# Side-chain swaps in a minibinder against a limonene-1,2-epoxide hydrolase family protein

The starting design is a helical minibinder of 72 residues, modelled with its second and third helices against a limonene-1,2-epoxide hydrolase family protein from Actinomycetes. All structures and binding effects here are computed, not measured.

Target: MGQNGNYSDAEQVVRDLFDSWKPSSEAFYGSFDRFFDENTVWENVGLSKTTGKDEAIAFVKAFPIPMAYMTAAEITTASSGDTVFAERVDYFHDEDGKVLLEAWVNGIFVIKNGKIAEWRDYADTAGLGARLQELAGPPQ

Starting binder: DEERRKRDIKKLEEMLYEILDELDKSKGRSKDEVKRLKPLVKFLMFLVENAPDEKSLEFVDEFANALLKIVR

This is the structural model for those sequences.
Amino acid sequence: MGQNGNYSDAEQVVRDLFDSWKPSSEAFYGSFDRFFDENTVWENVGLSKTTGKDEAIAFVKAFPIPMAYMTAAEITTASSGDTVFAERVDYFHDEDGKVLLEAWVNGIFVIKNGKIAEWRDYADTAGLGARLQELAGPPQ
Amino acid sequence: DEERRKRDIKKLEEMLYEILDELDKSKGRSKDEVKRLKPLVKFLMFLVENAPDEKSLEFVDEFANALLKIVR
Repeated sequence: MGQNGNYSDAEQVVRDLFDSWKPSSEAFYGSFDRFFDENTVWENVGLSKTTGKDEAIAFVKAFPIPMAYMTAAEITTASSGDTVFAERVDYFHDEDGKVLLEAWVNGIFVIKNGKIAEWRDYADTAGLGARLQELAGPPQ
Repeated sequence: DEERRKRDIKKLEEMLYEILDELDKSKGRSKDEVKRLKPLVKFLMFLVENAPDEKSLEFVDEFANALLKIVR
């Protein structure tokens, strides 16, 4: 039975987005060309809000975990019209595929014409802060 | 509130520039420590520039203060 028959067109765009991140840096950065435009608003709630693919790419490049690409798993989606809700676990991978970080994320997406118009991700920012402080090392 | 936000952003930017200045001085710091800390400071600078709300600025404030304790 086809799983695509159970997902709305908007849900499928979001699932295609997640699938597009792997298995390389070329694939991951290519996803922004494929799914973002100059007006796409992407917010990592409690951290940053960017407009357009260039600013979104700048956020990714500024992120201090040296990731090459991402994968998503345990994906649950639901939709209301062009709005998609997606819970998943995101894995950050180095170029050899080793998992550097994992995070449960709840995202809200507004899809227009097969592209992302708006995207908000909710994740554990306190946990991220603790992880980054570990990378900074002990005081003194 | 708009004026408070601008002051908070300016304060955070000044803190982040202080951390970068301390890292550039290389007083007793290893090259590995600088390589580890600089990306963290640059990330916080990006976050200040793109923070949509007070919670985002609070994240930067907490982390910047932690970094100051390391570099001072």

On helix 2, binder L37, L40, F43 and F46 cover a largely nonpolar surface formed by target A58, F59, A62, F63, P64, L132 and A136. Binder R36 hydrogen-bonds to the backbone of target L135 and A136, while binder N50 and S56 bond to the backbone within target G46–K49. On helix 3, binder F59, F63 and I70 lie along the target helix spanning G129 to A136.

Each trial is compared with the reference, the best design up to that point. Residues belong to the binder unless marked as the target's.

## 1. N50->D + D53->S + F59->E

Carrying these swaps, the binder forms a predicted interaction weaker than that of the reference, and they are dropped. The pose changes, the backbone hydrogen bond from position 50 to target K49 disappears, and E59 trades target L47 and G129 for contact with target I108 and a salt bridge to target R120. Neither that bridge nor removing the charge of D53 near acidic target E43 appears to compensate.

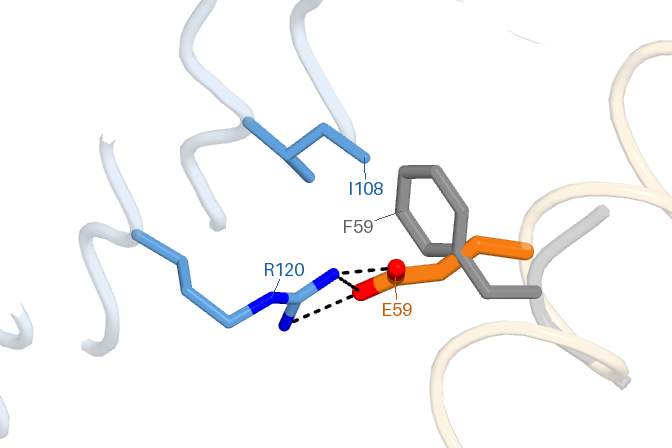
F59->E with target I108 and R120, binders overlaid, showing the old side chain in gray, the new in orange and target residues in blue. Here and below, any dashes link polar atoms that lie close in one sampled model; the description keeps to bonds found in a majority of the models.

## 2. L47->W

With L47->W, the binder ends up with far worse predicted binding, so leucine stays. Binder L47 rests against the target's own L47, whereas the tryptophan variant has no reliable placement. The large indole probably does not fit this space.

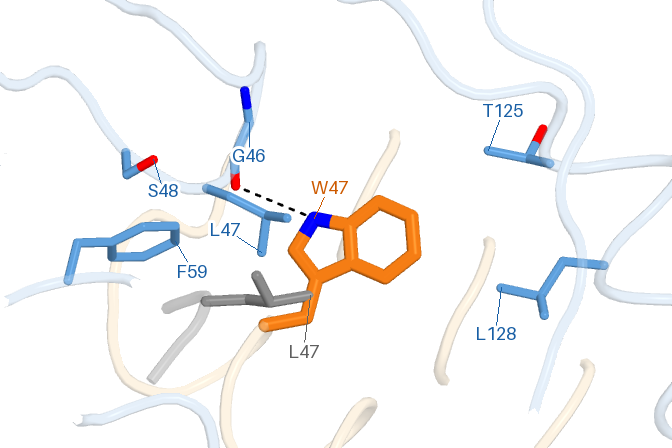
L47->W with target G46, L47, S48, F59, T125 and L128.

## 3. F63->V

F63->V is predicted to be roughly affinity-neutral and is not adopted. The phenyl ring lies on target L132 and Q133, which valine only grazes. Binder F59 meanwhile gains contact with target T125 and L128, possibly offsetting the loss.

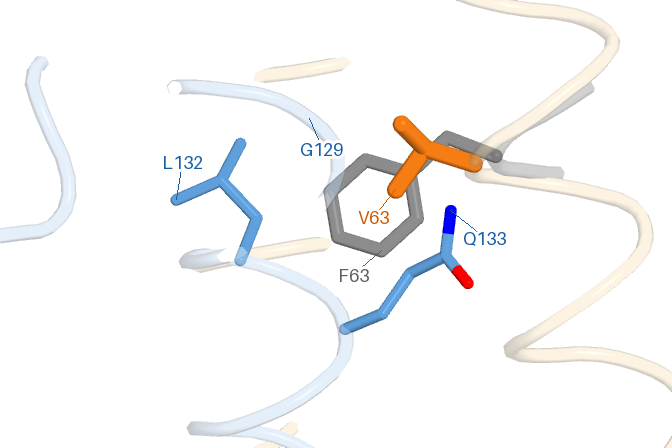
F63->V with target G129, L132 and Q133.

## 4. L37->Y + F59->N + L67->M

Introduced together, these swaps give a severely compromised predicted affinity and are discarded. No dependable complex emerges. Polar asparagine seems a poor substitute for a ring lying on target L47 and G129, but tyrosine could also crowd target A136, and the effects cannot be separated.

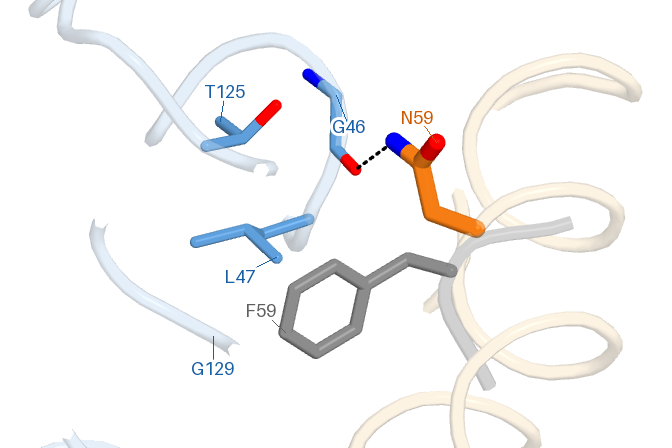
F59->N with target G46, L47, T125 and G129.

## 5. L37->Q + F43->L + S56->N

In simulations, this variant is predicted to bind far less favorably than the reference, which stands. Its position on the target is uncertain. The swaps put a polar group by target A136, shrink the ring covering target F59, A62, F63, P64 and L132, and replace the hydroxyl bonded to the backbone of target G46 and L47. Any of these could be costly.

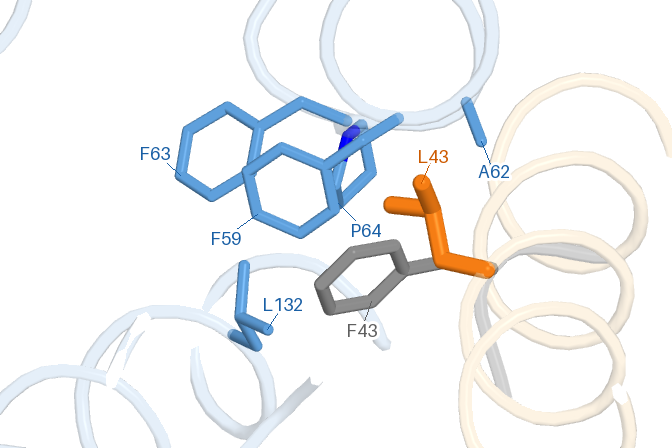
F43->L overlaid on the reference pose, with target F59, A62, F63, P64 and L132.

## 6. R36->T

Carrying R36->T, the binder is predicted to interact far more weakly, and arginine is retained. R36 reaches the backbone of target L135 and A136 at the end of a helix, where free carbonyls suit a positive hydrogen-bond donor. The threonine variant finds no settled pose, suggesting that this reference depends on that anchor.

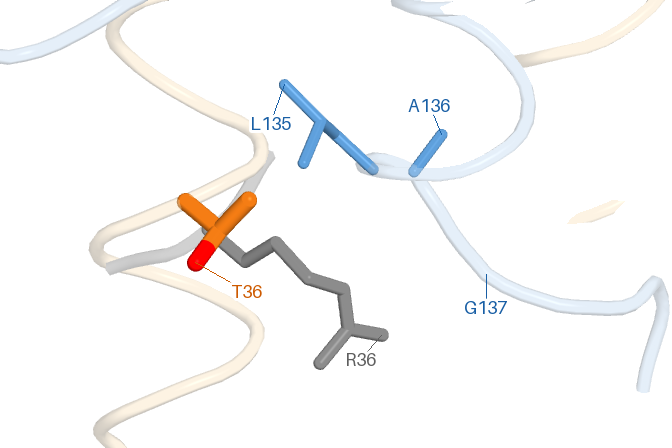
R36->T overlaid on the reference pose, with target L135, A136 and G137.

## 7. N50->L + D53->L + L67->A

As for this combination, the binder ends up with far worse predicted binding, and it is set aside. Two leucines replace polar residues near target K49 and E43, and alanine shortens a side chain that only brushes target A136. With no trustworthy pose, the cause remains open, although L67 may support the binder's own fold.

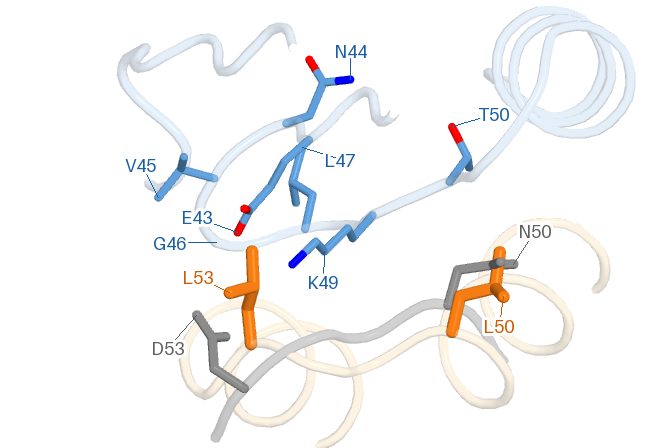
N50->L + D53->L overlaid on the reference pose, with target E43–L47, K49 and T50.

## 8. R36->M + L40->M + F63->H

In the modelled complex, this set is strongly affinity-reducing and is not kept. The variant cannot be placed reliably. M36 cannot reproduce arginine's hydrogen bonds, M40 alters the leucine fitted against target P64, L132 and A136, and H63 brings polarity to target L132. No single swap can be blamed.

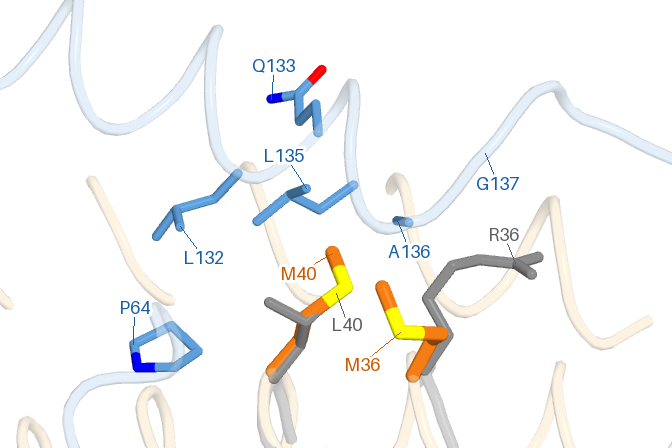
R36->M + L40->M overlaid on the reference pose, with target P64, L132, Q133 and L135–G137.

## 9. L37->T + L40->F + F63->M

Introduced into the binder, these swaps sharply lower the expected affinity, leaving the reference unchanged. Both original leucines touch target A136, and the variant has no well-defined binding mode. Shortening one while enlarging the other may spoil their fit, with an unknown contribution from M63.

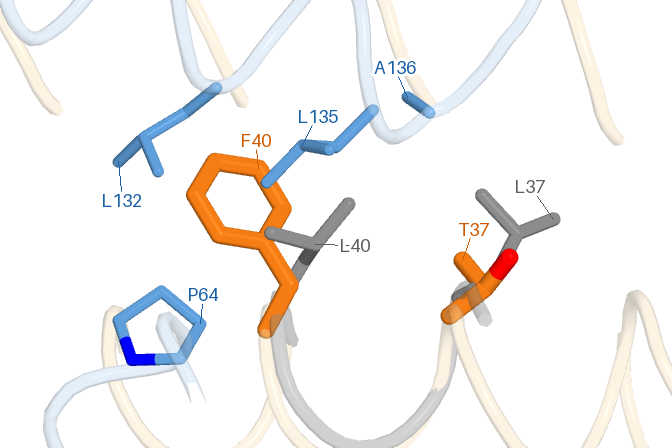
L37->T + L40->F overlaid on the reference pose, with target P64, L132, L135 and A136.

## 10. A66->V

In simulations, the A66->V variant is predicted to bind more favorably and becomes the reference. Alanine hardly reaches target Q133, whereas valine sits against it, and binder F59 gains contact with target L128. The added methyl groups plausibly fill a small gap at the interface edge.

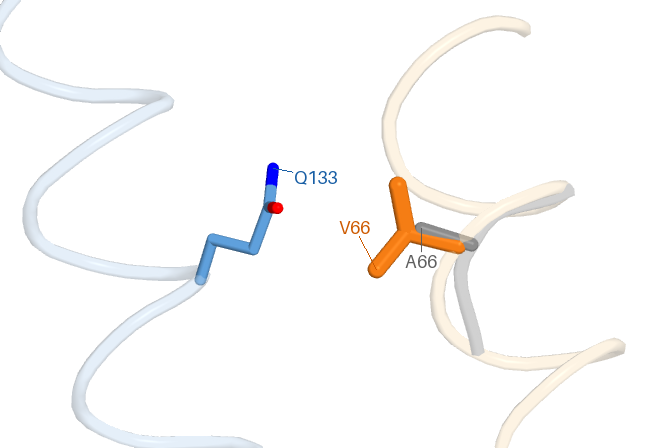
A66->V with target Q133.

## 11. E33->H + P39->R + N50->H

Carrying these swaps, the binder forms a stronger predicted interaction than the reference, and all three are carried forward. E33 and P39 make only glancing contact. In their place, H33 hydrogen-bonds to the backbone of target A136 and lies against target G137 and P138, while R39 bonds to the backbone of target F63 and P64 and rests on target P64 and P66.

H50 preserves the backbone bond to target K49 and contacts target T50 instead of S48. Binder R36 shifts one hydrogen bond from target A136 to G137 and gives up its packing. The new backbone bonds are a plausible source of the gain, although no swap is isolated.

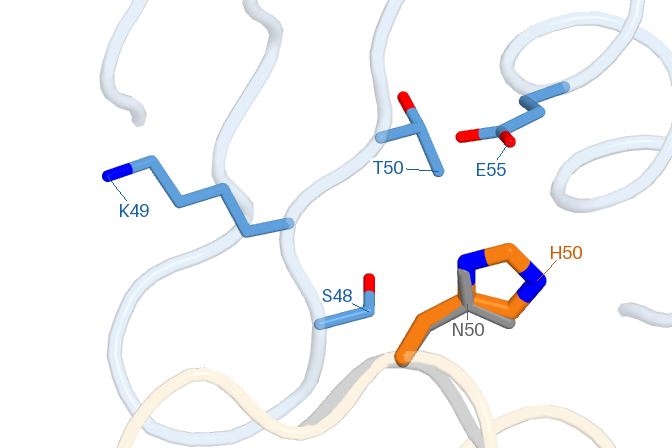
N50->H with target S48, K49, T50 and E55.

## 12. K55->R

With K55->R, the binder is expected to bind about as well as before, and lysine stays. Both side chains only skim target G46, with arginine also brushing target V45. Conserving the charge at this peripheral position seems to change little.

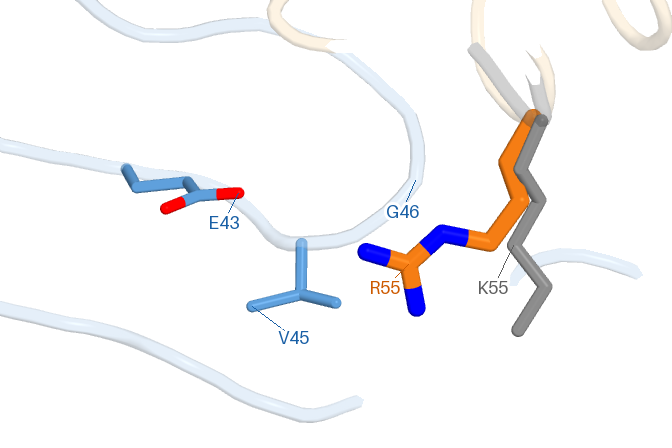
K55->R with target E43, V45 and G46.

## 13. R39->N + F43->Y + L47->F

This combination is computed to be strongly affinity-reducing and is dropped. No credible pose remains. Asparagine may be too short to reach the backbone of target F63 and P64, tyrosine adds a hydroxyl at a nonpolar patch, and phenylalanine adds bulk against target L47.

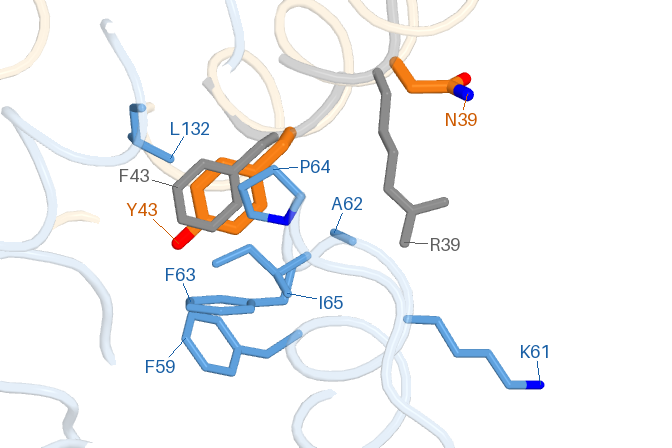
R39->N + F43->Y overlaid on the reference pose, with target F59, K61–I65 and L132.

## 14. F46->W

Introduced into the binder, F46->W greatly compromises predicted affinity, so phenylalanine remains. Tryptophan keeps the contacts with target T50, A58, F59 and A62 and adds target S48. These contacts do not explain the loss.

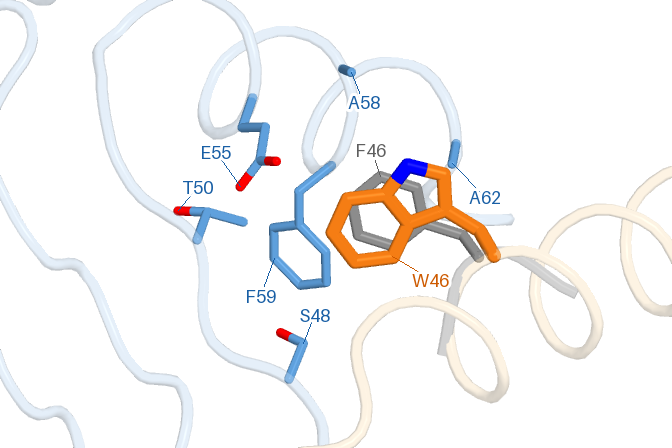
F46->W with target S48, T50, E55, A58, F59 and A62.

## 15. S30->P + R36->T + F63->V

In simulations, this variant is predicted to bind about as favorably as the reference and does not replace it. Position 30 makes no lasting contact with the target, V63 makes only light contact, and binder H33 loses touch with target G137. T36 rests on target L135 without arginine's backbone bonds. The contrast with trial 6 suggests that the added anchors, H33 and R39, make R36 dispensable, although other differences could contribute.

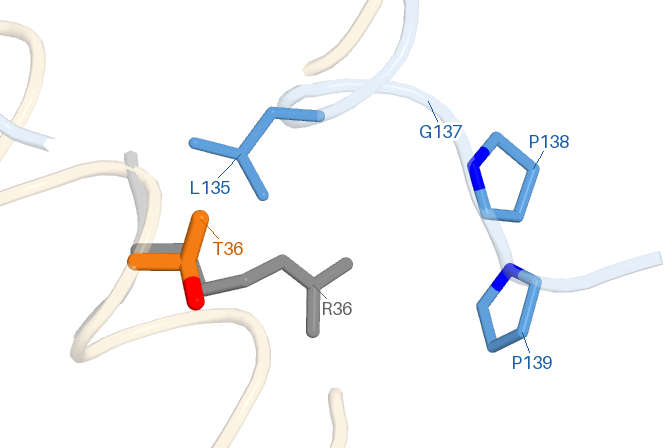
R36->T with target L135, G137, P138 and P139.

## 16. F43->P

Carrying F43->P, the binder has a far weaker predicted interaction, and the swap is rejected. The model yields no convincing complex. Proline removes the ring covering target A62, F63, P64 and L132 and probably also distorts binder helix 2.

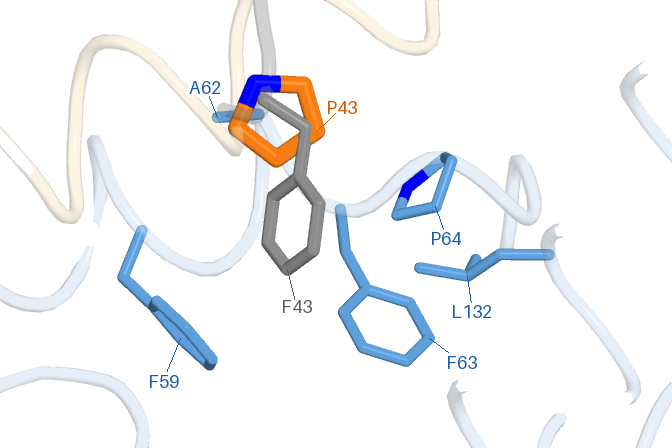
F43->P overlaid on the reference pose, with target F59, A62, F63, P64 and L132.

## 17. F43->L + A51->M + F59->L

As for these swaps, the binder ends up far worse in predicted binding, and none is kept. Its placement becomes uncertain. Leucines may underfill the spaces held by F43 and by F59, which now touches target L47, T125, L128, G129 and L132. M51 could also crowd target L47.

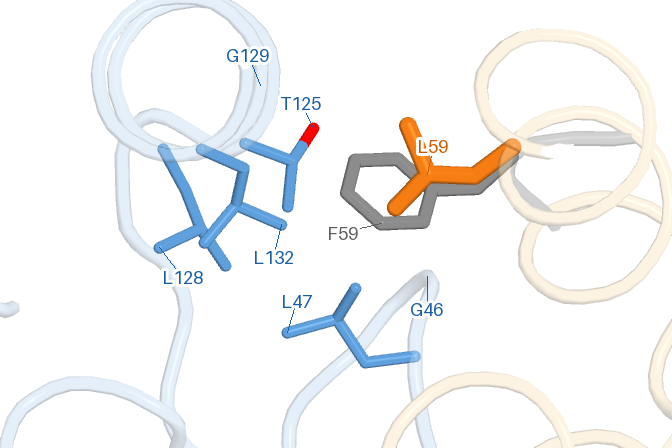
F59->L overlaid on the reference pose, with target G46, L47, T125, L128, G129 and L132.

## 18. A51->R

A51->R is predicted to be affinity-reducing, and alanine is retained. Where alanine just brushes target L47, arginine forms a salt bridge with target E55, and binder F43 gains contact with target L47. However, H50 loses its backbone bond to target K49, and P52 leaves target S48 and K49. These losses appear to outweigh the new charge pair.

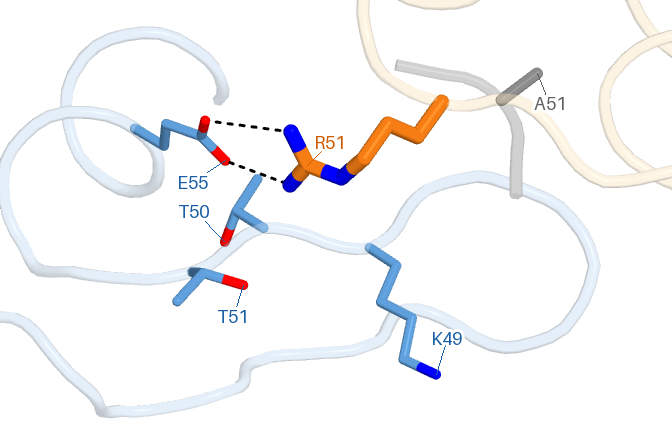
A51->R with target K49, T50, T51 and E55, the earlier binder overlaid on the new pose.

## 19. E62->G

Introduced into the binder, E62->G roughly conserves predicted affinity and is not adopted. Neither residue contacts the target steadily, and the loss of contact between binder F59 and target T125 has little apparent effect.

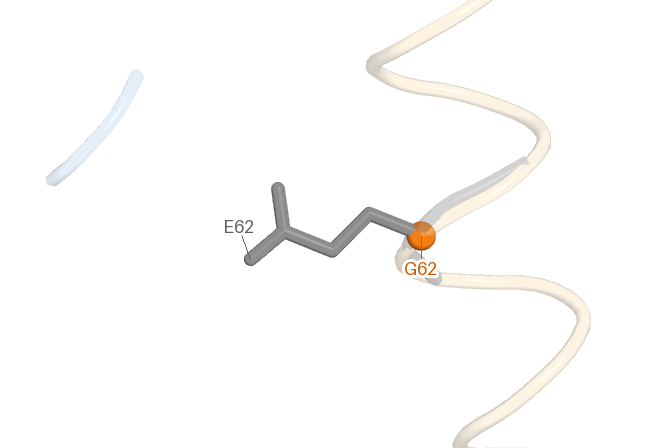
E62->G, with no target residue close enough to be drawn.

## The best design and what the target favors

The best design carries E33->H + P39->R + N50->H + A66->V. It has a confidently modelled interface and is predicted to bind far better than the starting design.

Final binder: DEERRKRDIKKLEEMLYEILDELDKSKGRSKDHVKRLKRLVKFLMFLVEHAPDEKSLEFVDEFANVLLKIVR

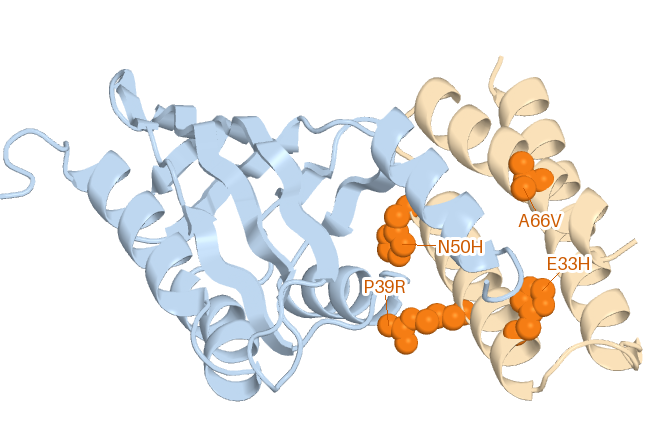
The final complex, with the target in pale blue, the binder in pale orange and the changed side chains as orange spheres.

The predictions favor a closely fitted nonpolar center, with phenylalanine at binder positions 43, 46 and 59 and leucine at 37, 40 and 47. Single swaps support this at 43, 46 and 47, while the other positions are tested only in combinations. Valine at 66 improves the modelled fit against target Q133, and positions 55, 62 and 63 tolerate the single swaps tried.

Around this center, the predictions favor hydrogen bonds to the target backbone: H33 and R36 near target L135–G137, R39 at target F63 and P64, S56 at target G46 and L47, and the main chain of position 50 at target K49. They disfavor tryptophan at 46 or 47, proline at 43, and salt bridges gained at the expense of the backbone bond to target K49.